The starting design is a 63-residue minibinder that lays two helices against adenine DNA glycosylase, a DNA repair enzyme, from Alphaproteobacteria.

Target sequence: MRRTRFGRPGAFAGQGTQEGEATRTGRAFWIETRIAGEDHVWLVRRAGKGMLGGMRALPDDGWAARQDGHGEDLAQGPWEPAGRVAHIFSHFALDLRLAIHAGASPPEDLGEGEWWPLEKLDDAGLPTLFAKAARLALAHTGEDA

Starting design: MTFTKDELREMYLLALDRSYRRVRAIRAAGGPIEARRIERVYAYYDRRLEWLERKYDEVEAAQ

Backbone model:
């Protein structure tokens, strides 16, 4: 149970949080482009130490165990909200909000990363948090089929 | 509990690879219940992978 709710930006309740840990908010960004007629998504490598260090991920807004993400868009829009992923870590719960880039072309200057073919996304080794986010993104864009 | 951080990360990576191998096999086979079969694989492995993540975090915090 959480007593202190006043200091939590973007509060998130009832999404399966089982522990009495703090709830953090964050954003992840889904950016597609076409290369040689194939859809690709922008993936980055997580920096740092910990379970997920060095693994592929979606770019994010800097969320961490003790810090909400800054909430700013990764790059020039437009961005569409595409749902949320609830994920429980040992000492905090994360409300990860997915944003899909809706522009005709991907943003320029995304920094370090790689365009990964969607057809081979199962080969990217995305850890569970970002695999859930990717599944959400694909469901959002695939609803018309 | 006797696993080190490195062992837990290794177990996580192996389980993750196994999860993706099963999903790829289901997609290659196809069939009328493909989506249901994939969701069952996700349900099984996501739970295990998240448990390994939490165990890793617990071991790291104890150091």
């Amino acid at each position: 149970m959480r007593r202190t709710r006043f200091g939590r930006p973007g509060a998130f309740a009832g999404q399966g949080t089982q522990e009495g840990e703090a709830t953090r908010t964050g954003r992840a960004f889904w950016i597609e482009t076409r290369i040689a007629g194939e859809d690709h998504v922008w993936l980055v490598r997580r920096a740092g130490k910990g379970m997920l260090g060095g693994m592929r991920a979606l770019p994010d807004d800097g969320w961490a165990a003790r810090q909400d993400g800054h909430g700013e868009d990764l790059a020039q829009g437009p961005w569409e909200p595409a749902g949320r992923v609830a994920h429980i870590f040992s000492h905090f719960a994360l409300d990860l909000r997915l944003a899909i880039h809706a522009g005709a072309s991907p943003p320029e200057d995304l920094g370090e990363g790689e365009w990964w073919p969607l057809e081979k996304l199962d080969d990217a080794g995305l850890p569970t948090l970002f695999a859930k986010a990717a599944r959400l993104a694909l469901a959002h864009t695939g609803e018309d089929a | 509990m006797t696993f080190t951080k490195d062992e837990l990360r290794e177990m996580y990576l192996l389980a993750l690879d196994r999860s993706y191998r099963r999903v790829r096999a289901i997609r290659a086979a196809g069939g009328p219940i493909e989506a249901r079969r994939i969701e069952r694989v996700y349900a099984y492995y996501d739970r295990r992978l998240e448990w390994l993540e939490r165990k890793y975090d617990e071991v790291e915090a104890a150091q």

On the binder's first helix, R9, Y12 and L13 cover the target patch of M51, M55 and P127, while Y20, R24 and R27 gather around target D122. On the second, D46 and E50 form salt bridges with target R135 and K132, and the later turns reach target H87, S90 and the M51 loop. All structures and outcomes here are computed rather than measured, so each change in binding is a prediction.

## Round 1: E53S

E53, on the binder's second helix, hydrogen-bonds to target H87. Think of E53S as a large downgrade to predicted binding. The variant finds no reliable placement, probably because serine is too short to reach the histidine.

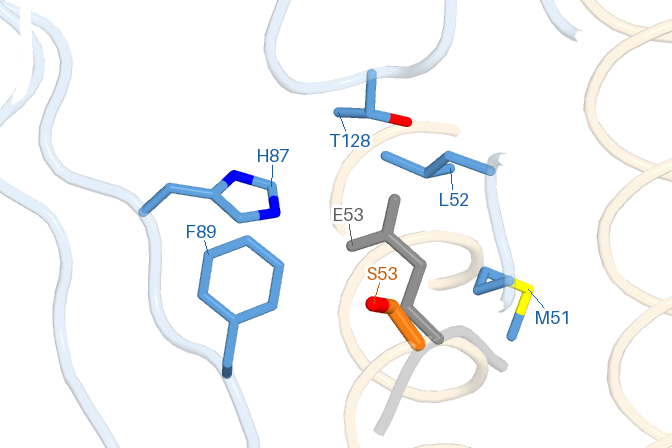
E53S, with the old side chain in gray, the new one in orange, and target residues including M51, H87 and T128 in blue. Throughout, dashed lines are the polar contacts of just the one model drawn; the text goes by what most predictions agree on, which may be fewer bonds.

## Round 2: L49I

L49, a turn earlier on the binder, only grazes target T128. For complex formation, L49I brings a large predicted loss, with no dependable binding arrangement. So light a contact hardly explains this, though isoleucine's branch near the backbone may suit the helix poorly.

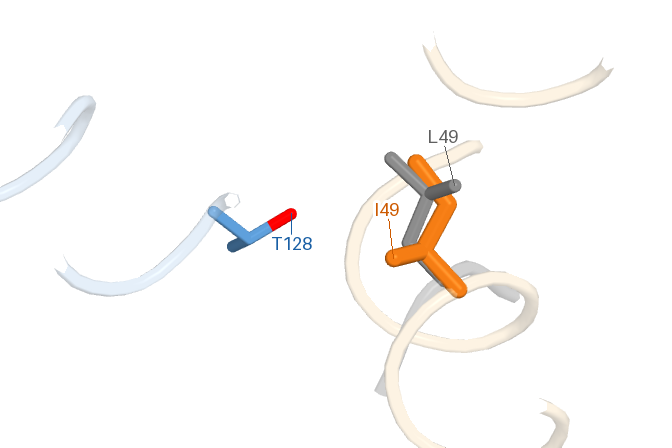
L49I beside target T128.

## Round 3: R54K

R54, on the second helix, rests against target F89 and S90. The expected consequence of R54K is greatly weakened binding, and the model cannot place the variant with confidence. Lysine keeps the charge, so arginine's reach or flat guanidinium group may be what matters.

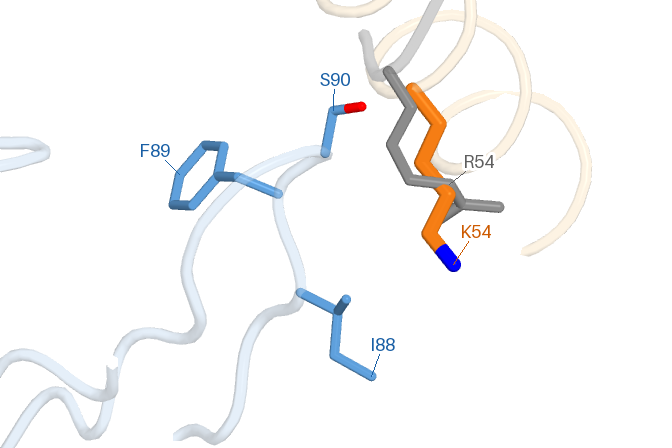
R54K near target I88, F89 and S90.

## Round 4: R22E and L49N

R22, on the first helix, has no lasting target contact, while binder L49 brushes target T128. Together, R22E and L49N are predicted to be favorable, and the variant replaces the starting design as the current lead.

N49 hydrogen-bonds to target T128, and E22 stays off the interface. Binder E53 gains contact with target M51, while binder E50 leaves target T128. An amide plausibly suits the threonine's hydroxyl better than leucine does, but neither edit is tested alone, so the credit belongs to the pair.

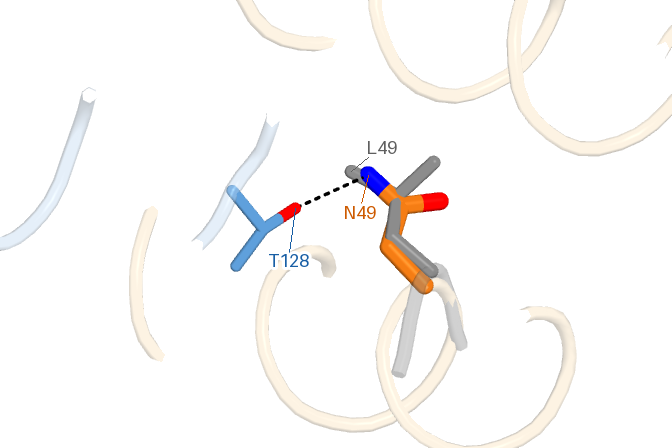
L49N beside target T128.

## Round 5: Y42I and Y56T

Both tyrosines sit on the second helix, Y42 against target R135 and Y56 against target G50 and M51. With Y42I and Y56T on the binder, predicted affinity falls far below the current lead's. No convincing complex emerges. Smaller, branched side chains may cost both packing and helix stability, but the two effects cannot be assigned to either edit.

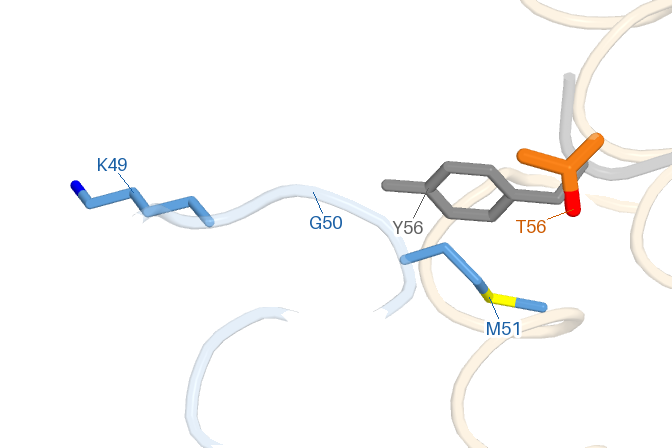
Y56T near target K49, G50 and M51, with the variant overlaid on the earlier design's pose.

## Round 6: Y12I

Y12, on the first helix, nestles among target M51, M55 and P127 and hydrogen-bonds to the backbone of target T128. Y12I amounts to a severe downgrade in modelled binding, leaving the binder's position uncertain. Isoleucine is hydrophobic but probably cannot span this patch as the ring does, and its side chain offers no hydrogen bond.

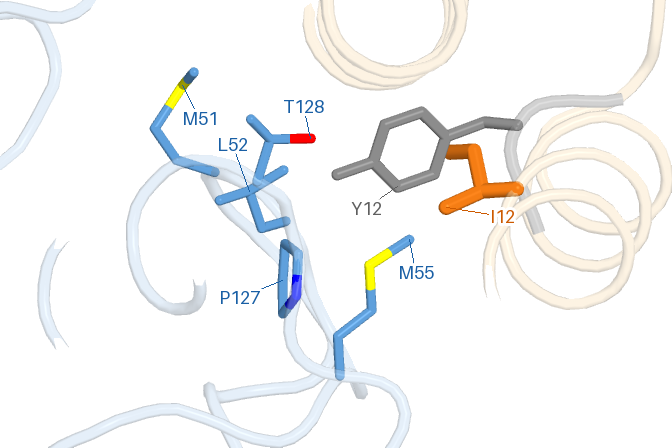
Y12I among target M51, L52, M55, P127 and T128.

## Round 7: A61G

A61, near the binder's C-terminus, just reaches target H91. A61G makes little difference to predicted complex formation and is not carried forward. Glycine holds no stable contact, suggesting that the alanine methyl contributes little.

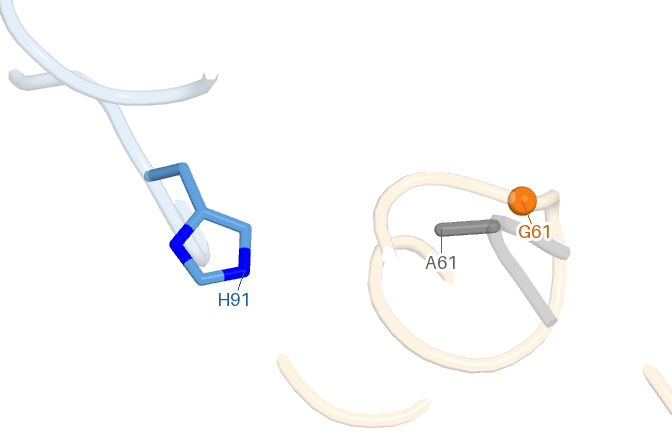
A61G beside target H91.

## Round 8: Y20W

Y20, on the first helix, lies against target D122 and G125 and hydrogen-bonds to the backbone of target L126. The computed consequence of Y20W is strengthened binding, and the edit joins the current lead.

W20 contacts target L121 and D122, and binder L16 settles onto target G125 and L126. This hydrophobic packing seems to outweigh several costs. The tyrosine's hydrogen bond goes, binder L13 leaves target M55, and binder R24 loses its polar links to target D122 and D123. Binder D17 also ends up near the like-charged target D123.

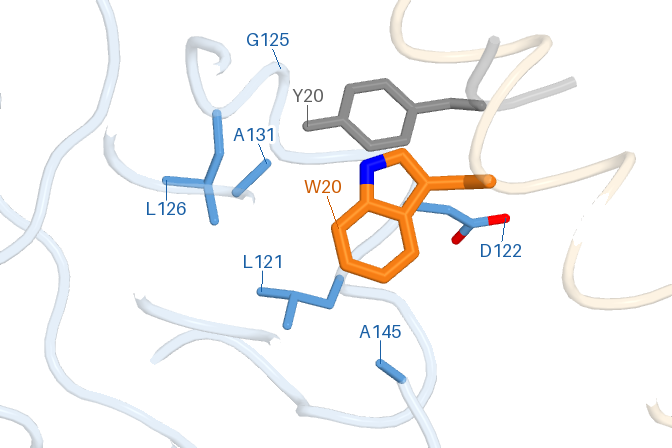
Y20W with target residues including L121, D122, G125 and L126.

## Round 9: M11L

M11, on the first helix, makes no consistent contact with the target. M11L has essentially no predicted effect, and the current lead keeps methionine. Leucine also stays clear of the target, which likely explains the tolerance.

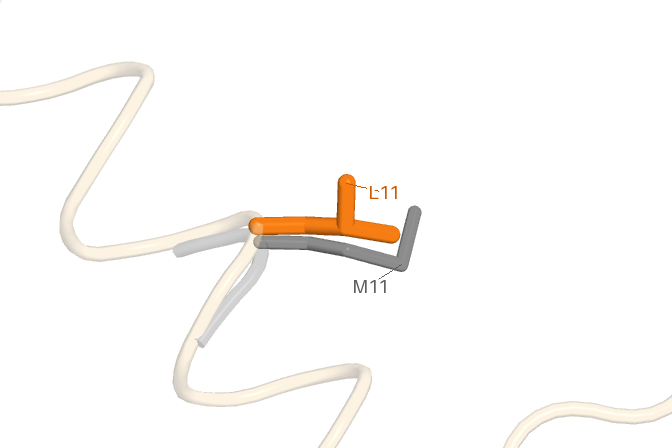
M11L, with no target residue close enough to draw.

## Round 10: R27A

In the current lead, binder R27 touches target D144 and hydrogen-bonds to the backbone of target A145, at the end of that chain. With R27A, expected affinity drops sharply.

Alanine reaches neither residue. Binder Y12 also loses its hold on target P127 and T128, and binder L16 leaves target G125. New contacts, such as W20 with target A131, apparently do not compensate. The arginine may help keep the whole first helix seated.

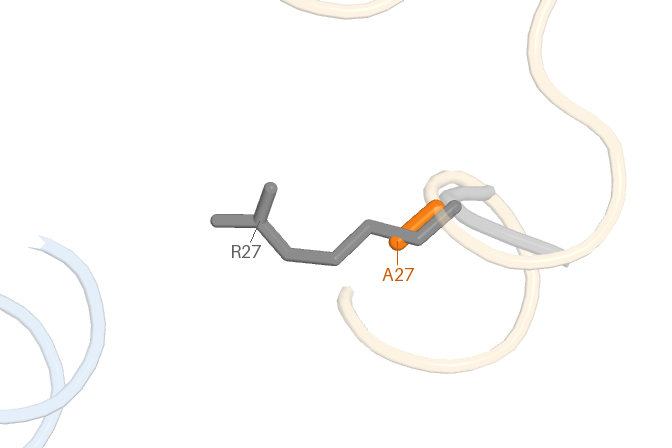
R27A, with the old binder overlaid on the new pose and no target residue close enough to draw.

## Round 11: R9H and Y42K

Binder R9 lies along target M51 and hydrogen-bonds to the target backbone at M51 and G53, while binder Y42 leans on target R135. Think of R9H with Y42K as a major downgrade to predicted binding. The variant has no trustworthy placement. Histidine may fall short of the loop, and lysine may repel target R135, but either edit could be responsible.

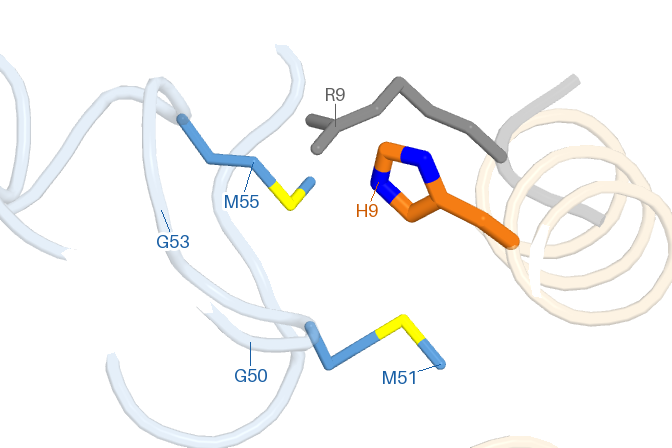
R9H near target G50, M51, G53 and M55.

## Round 12: Y12E

Binder Y12 covers target M51, M55 and P127 and bonds to the backbone of target T128. For the modelled complex, Y12E is a heavy loss.

Glutamate still touches target M51 and hydrogen-bonds to both the backbone and side chain of target T128. However, it misses target M55 and P127, the binder shifts, and its L16 lifts off target G125 and L126. Taken with Y12I, this suggests that neither hydrogen bonding nor a smaller hydrophobic group can replace the aromatic side chain.

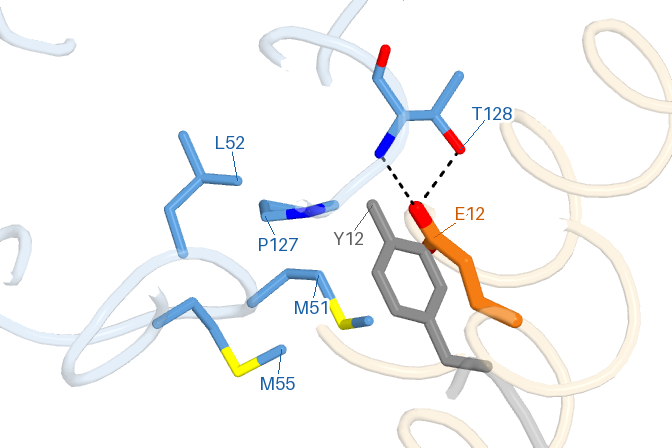
Y12E among target M51, L52, M55, P127 and T128.

## Round 13: L8R

L8, early in the first helix, makes only glancing contact with target M51. The predicted consequence of L8R is much weaker binding, with no well-defined complex. The old contact does not account for this, though a long, charged side chain might disturb neighboring binder R9 or the packing between the helices.

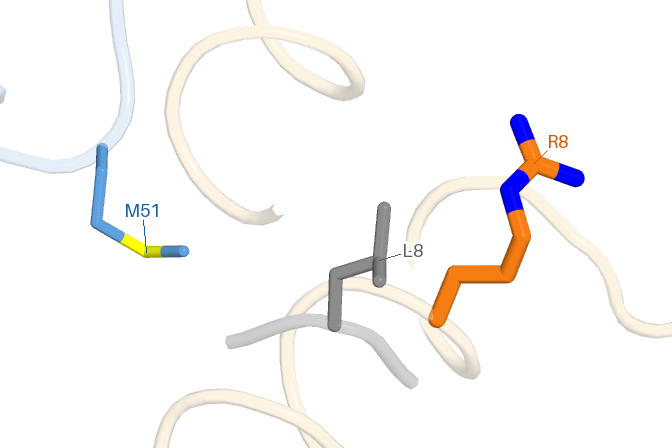
L8R beside target M51, with the variant overlaid on the earlier design's pose.

## Round 14: D17G

D17, on the first helix, holds its negative charge close to target D123. D17G is computed to be strongly favorable and becomes part of the current lead.

Glycine itself only skims target D122, but binder W20 gains contact with target A131, A134 and L138. Removing the side chain probably relieves repulsion and lets the tryptophan sit deeper. Whether this takes glycine, or just an uncharged residue, is untested.

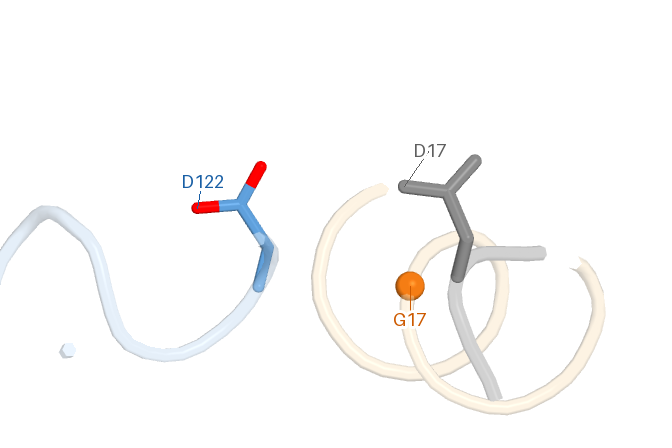
D17G beside target D122.

## Round 15: Y56Q

Y56, on the second helix, lies over target G50 and M51. With Y56Q, modelled affinity is far lower than the current lead's.

Glutamine keeps contact with target M51 but not G50. Binder R9 also loses its packing against target M51, and binder W20 and R24 lose contacts farther away, although binder E53 gains a hydrogen bond to target T128. A flat ring probably covers the glycine-containing loop best, which also fits the variant carrying Y56T.

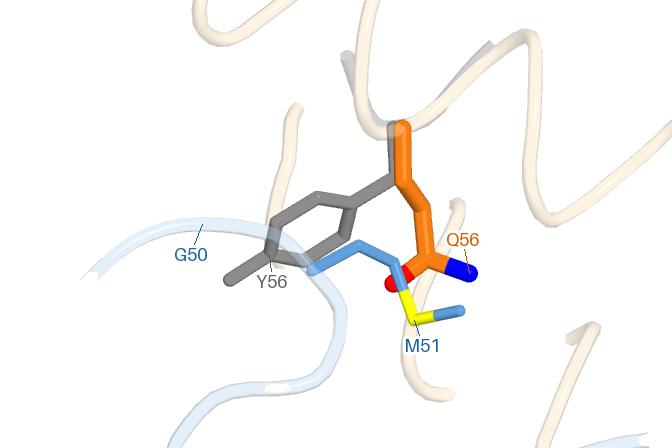
Y56Q beside target G50 and M51.

## Round 16: Y42R

Y42, on the second helix, sits against target R135. Think of Y42R as a neutral edit for predicted binding, and one that is not kept.

Arginine still contacts target R135 despite their like charges, while binder R24 loses a hydrogen bond to the backbone of target A145. Flat guanidinium groups can stack, which may offset the repulsion. This tolerance hints that Y56T and R9H drive the losses in rounds 5 and 11, though isoleucine and lysine at position 42 need not behave like arginine.

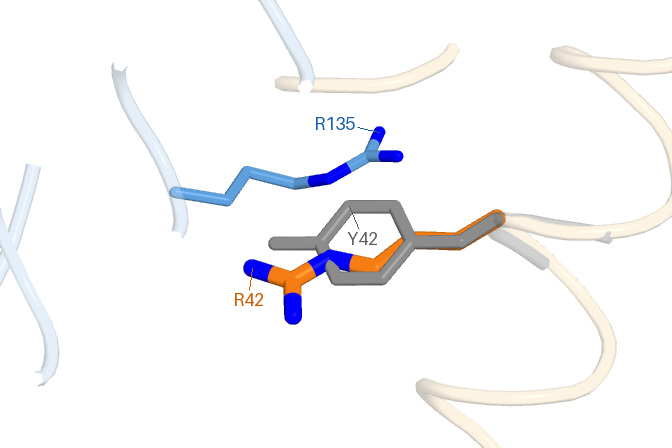
Y42R beside target R135.

## The final design

The best design comes from round 14 and carries D17G, Y20W, R22E and L49N. It is predicted to bind far better than the starting design, with a confidently modelled interface.

Final sequence: MTFTKDELREMYLLALGRSWREVRAIRAAGGPIEARRIERVYAYYDRRNEWLERKYDEVEAAQ

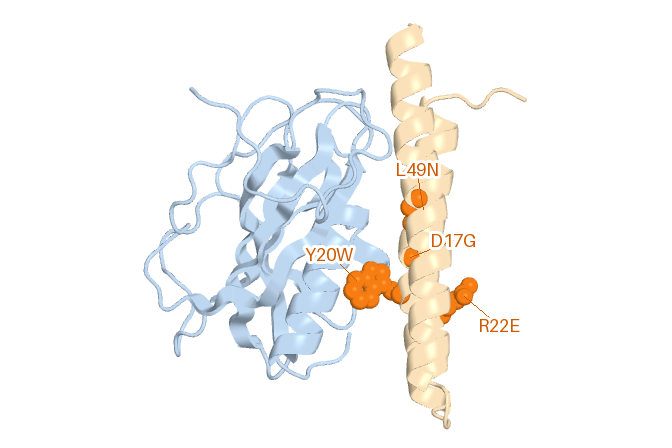
The final complex, with the target in pale blue, the binder in pale orange and the side chains that differ from the start as orange spheres.

## What the target wants

The predictions favor aromatic anchors on the binder: Y12 among target M51, M55 and P127, W20 against target L121, A131, A134 and L138, and Y56 over target G50 and M51. Binder L16 adds hydrophobic packing along target G125 to P127.

Around these, they favor long polar side chains. Binder R9 holds the backbone of the target's M51 loop, R21 and R24 pair with target D122, and R27 with target D144. On the second helix, acidic D46, E50 and E53 meet target R135, K132 and H87, respectively. Binder R54 and the E22 and N49 pair are worth keeping on the earlier evidence, though none is a firm contact in the final complex.

Binder positions 11, 42 and 61 tolerate the single edits tried. The predictions argue against an acid at 17 facing target D123, isoleucine at 49, arginine at 8, short side chains at 27 or 53, and giving up the rings at 12 or 56.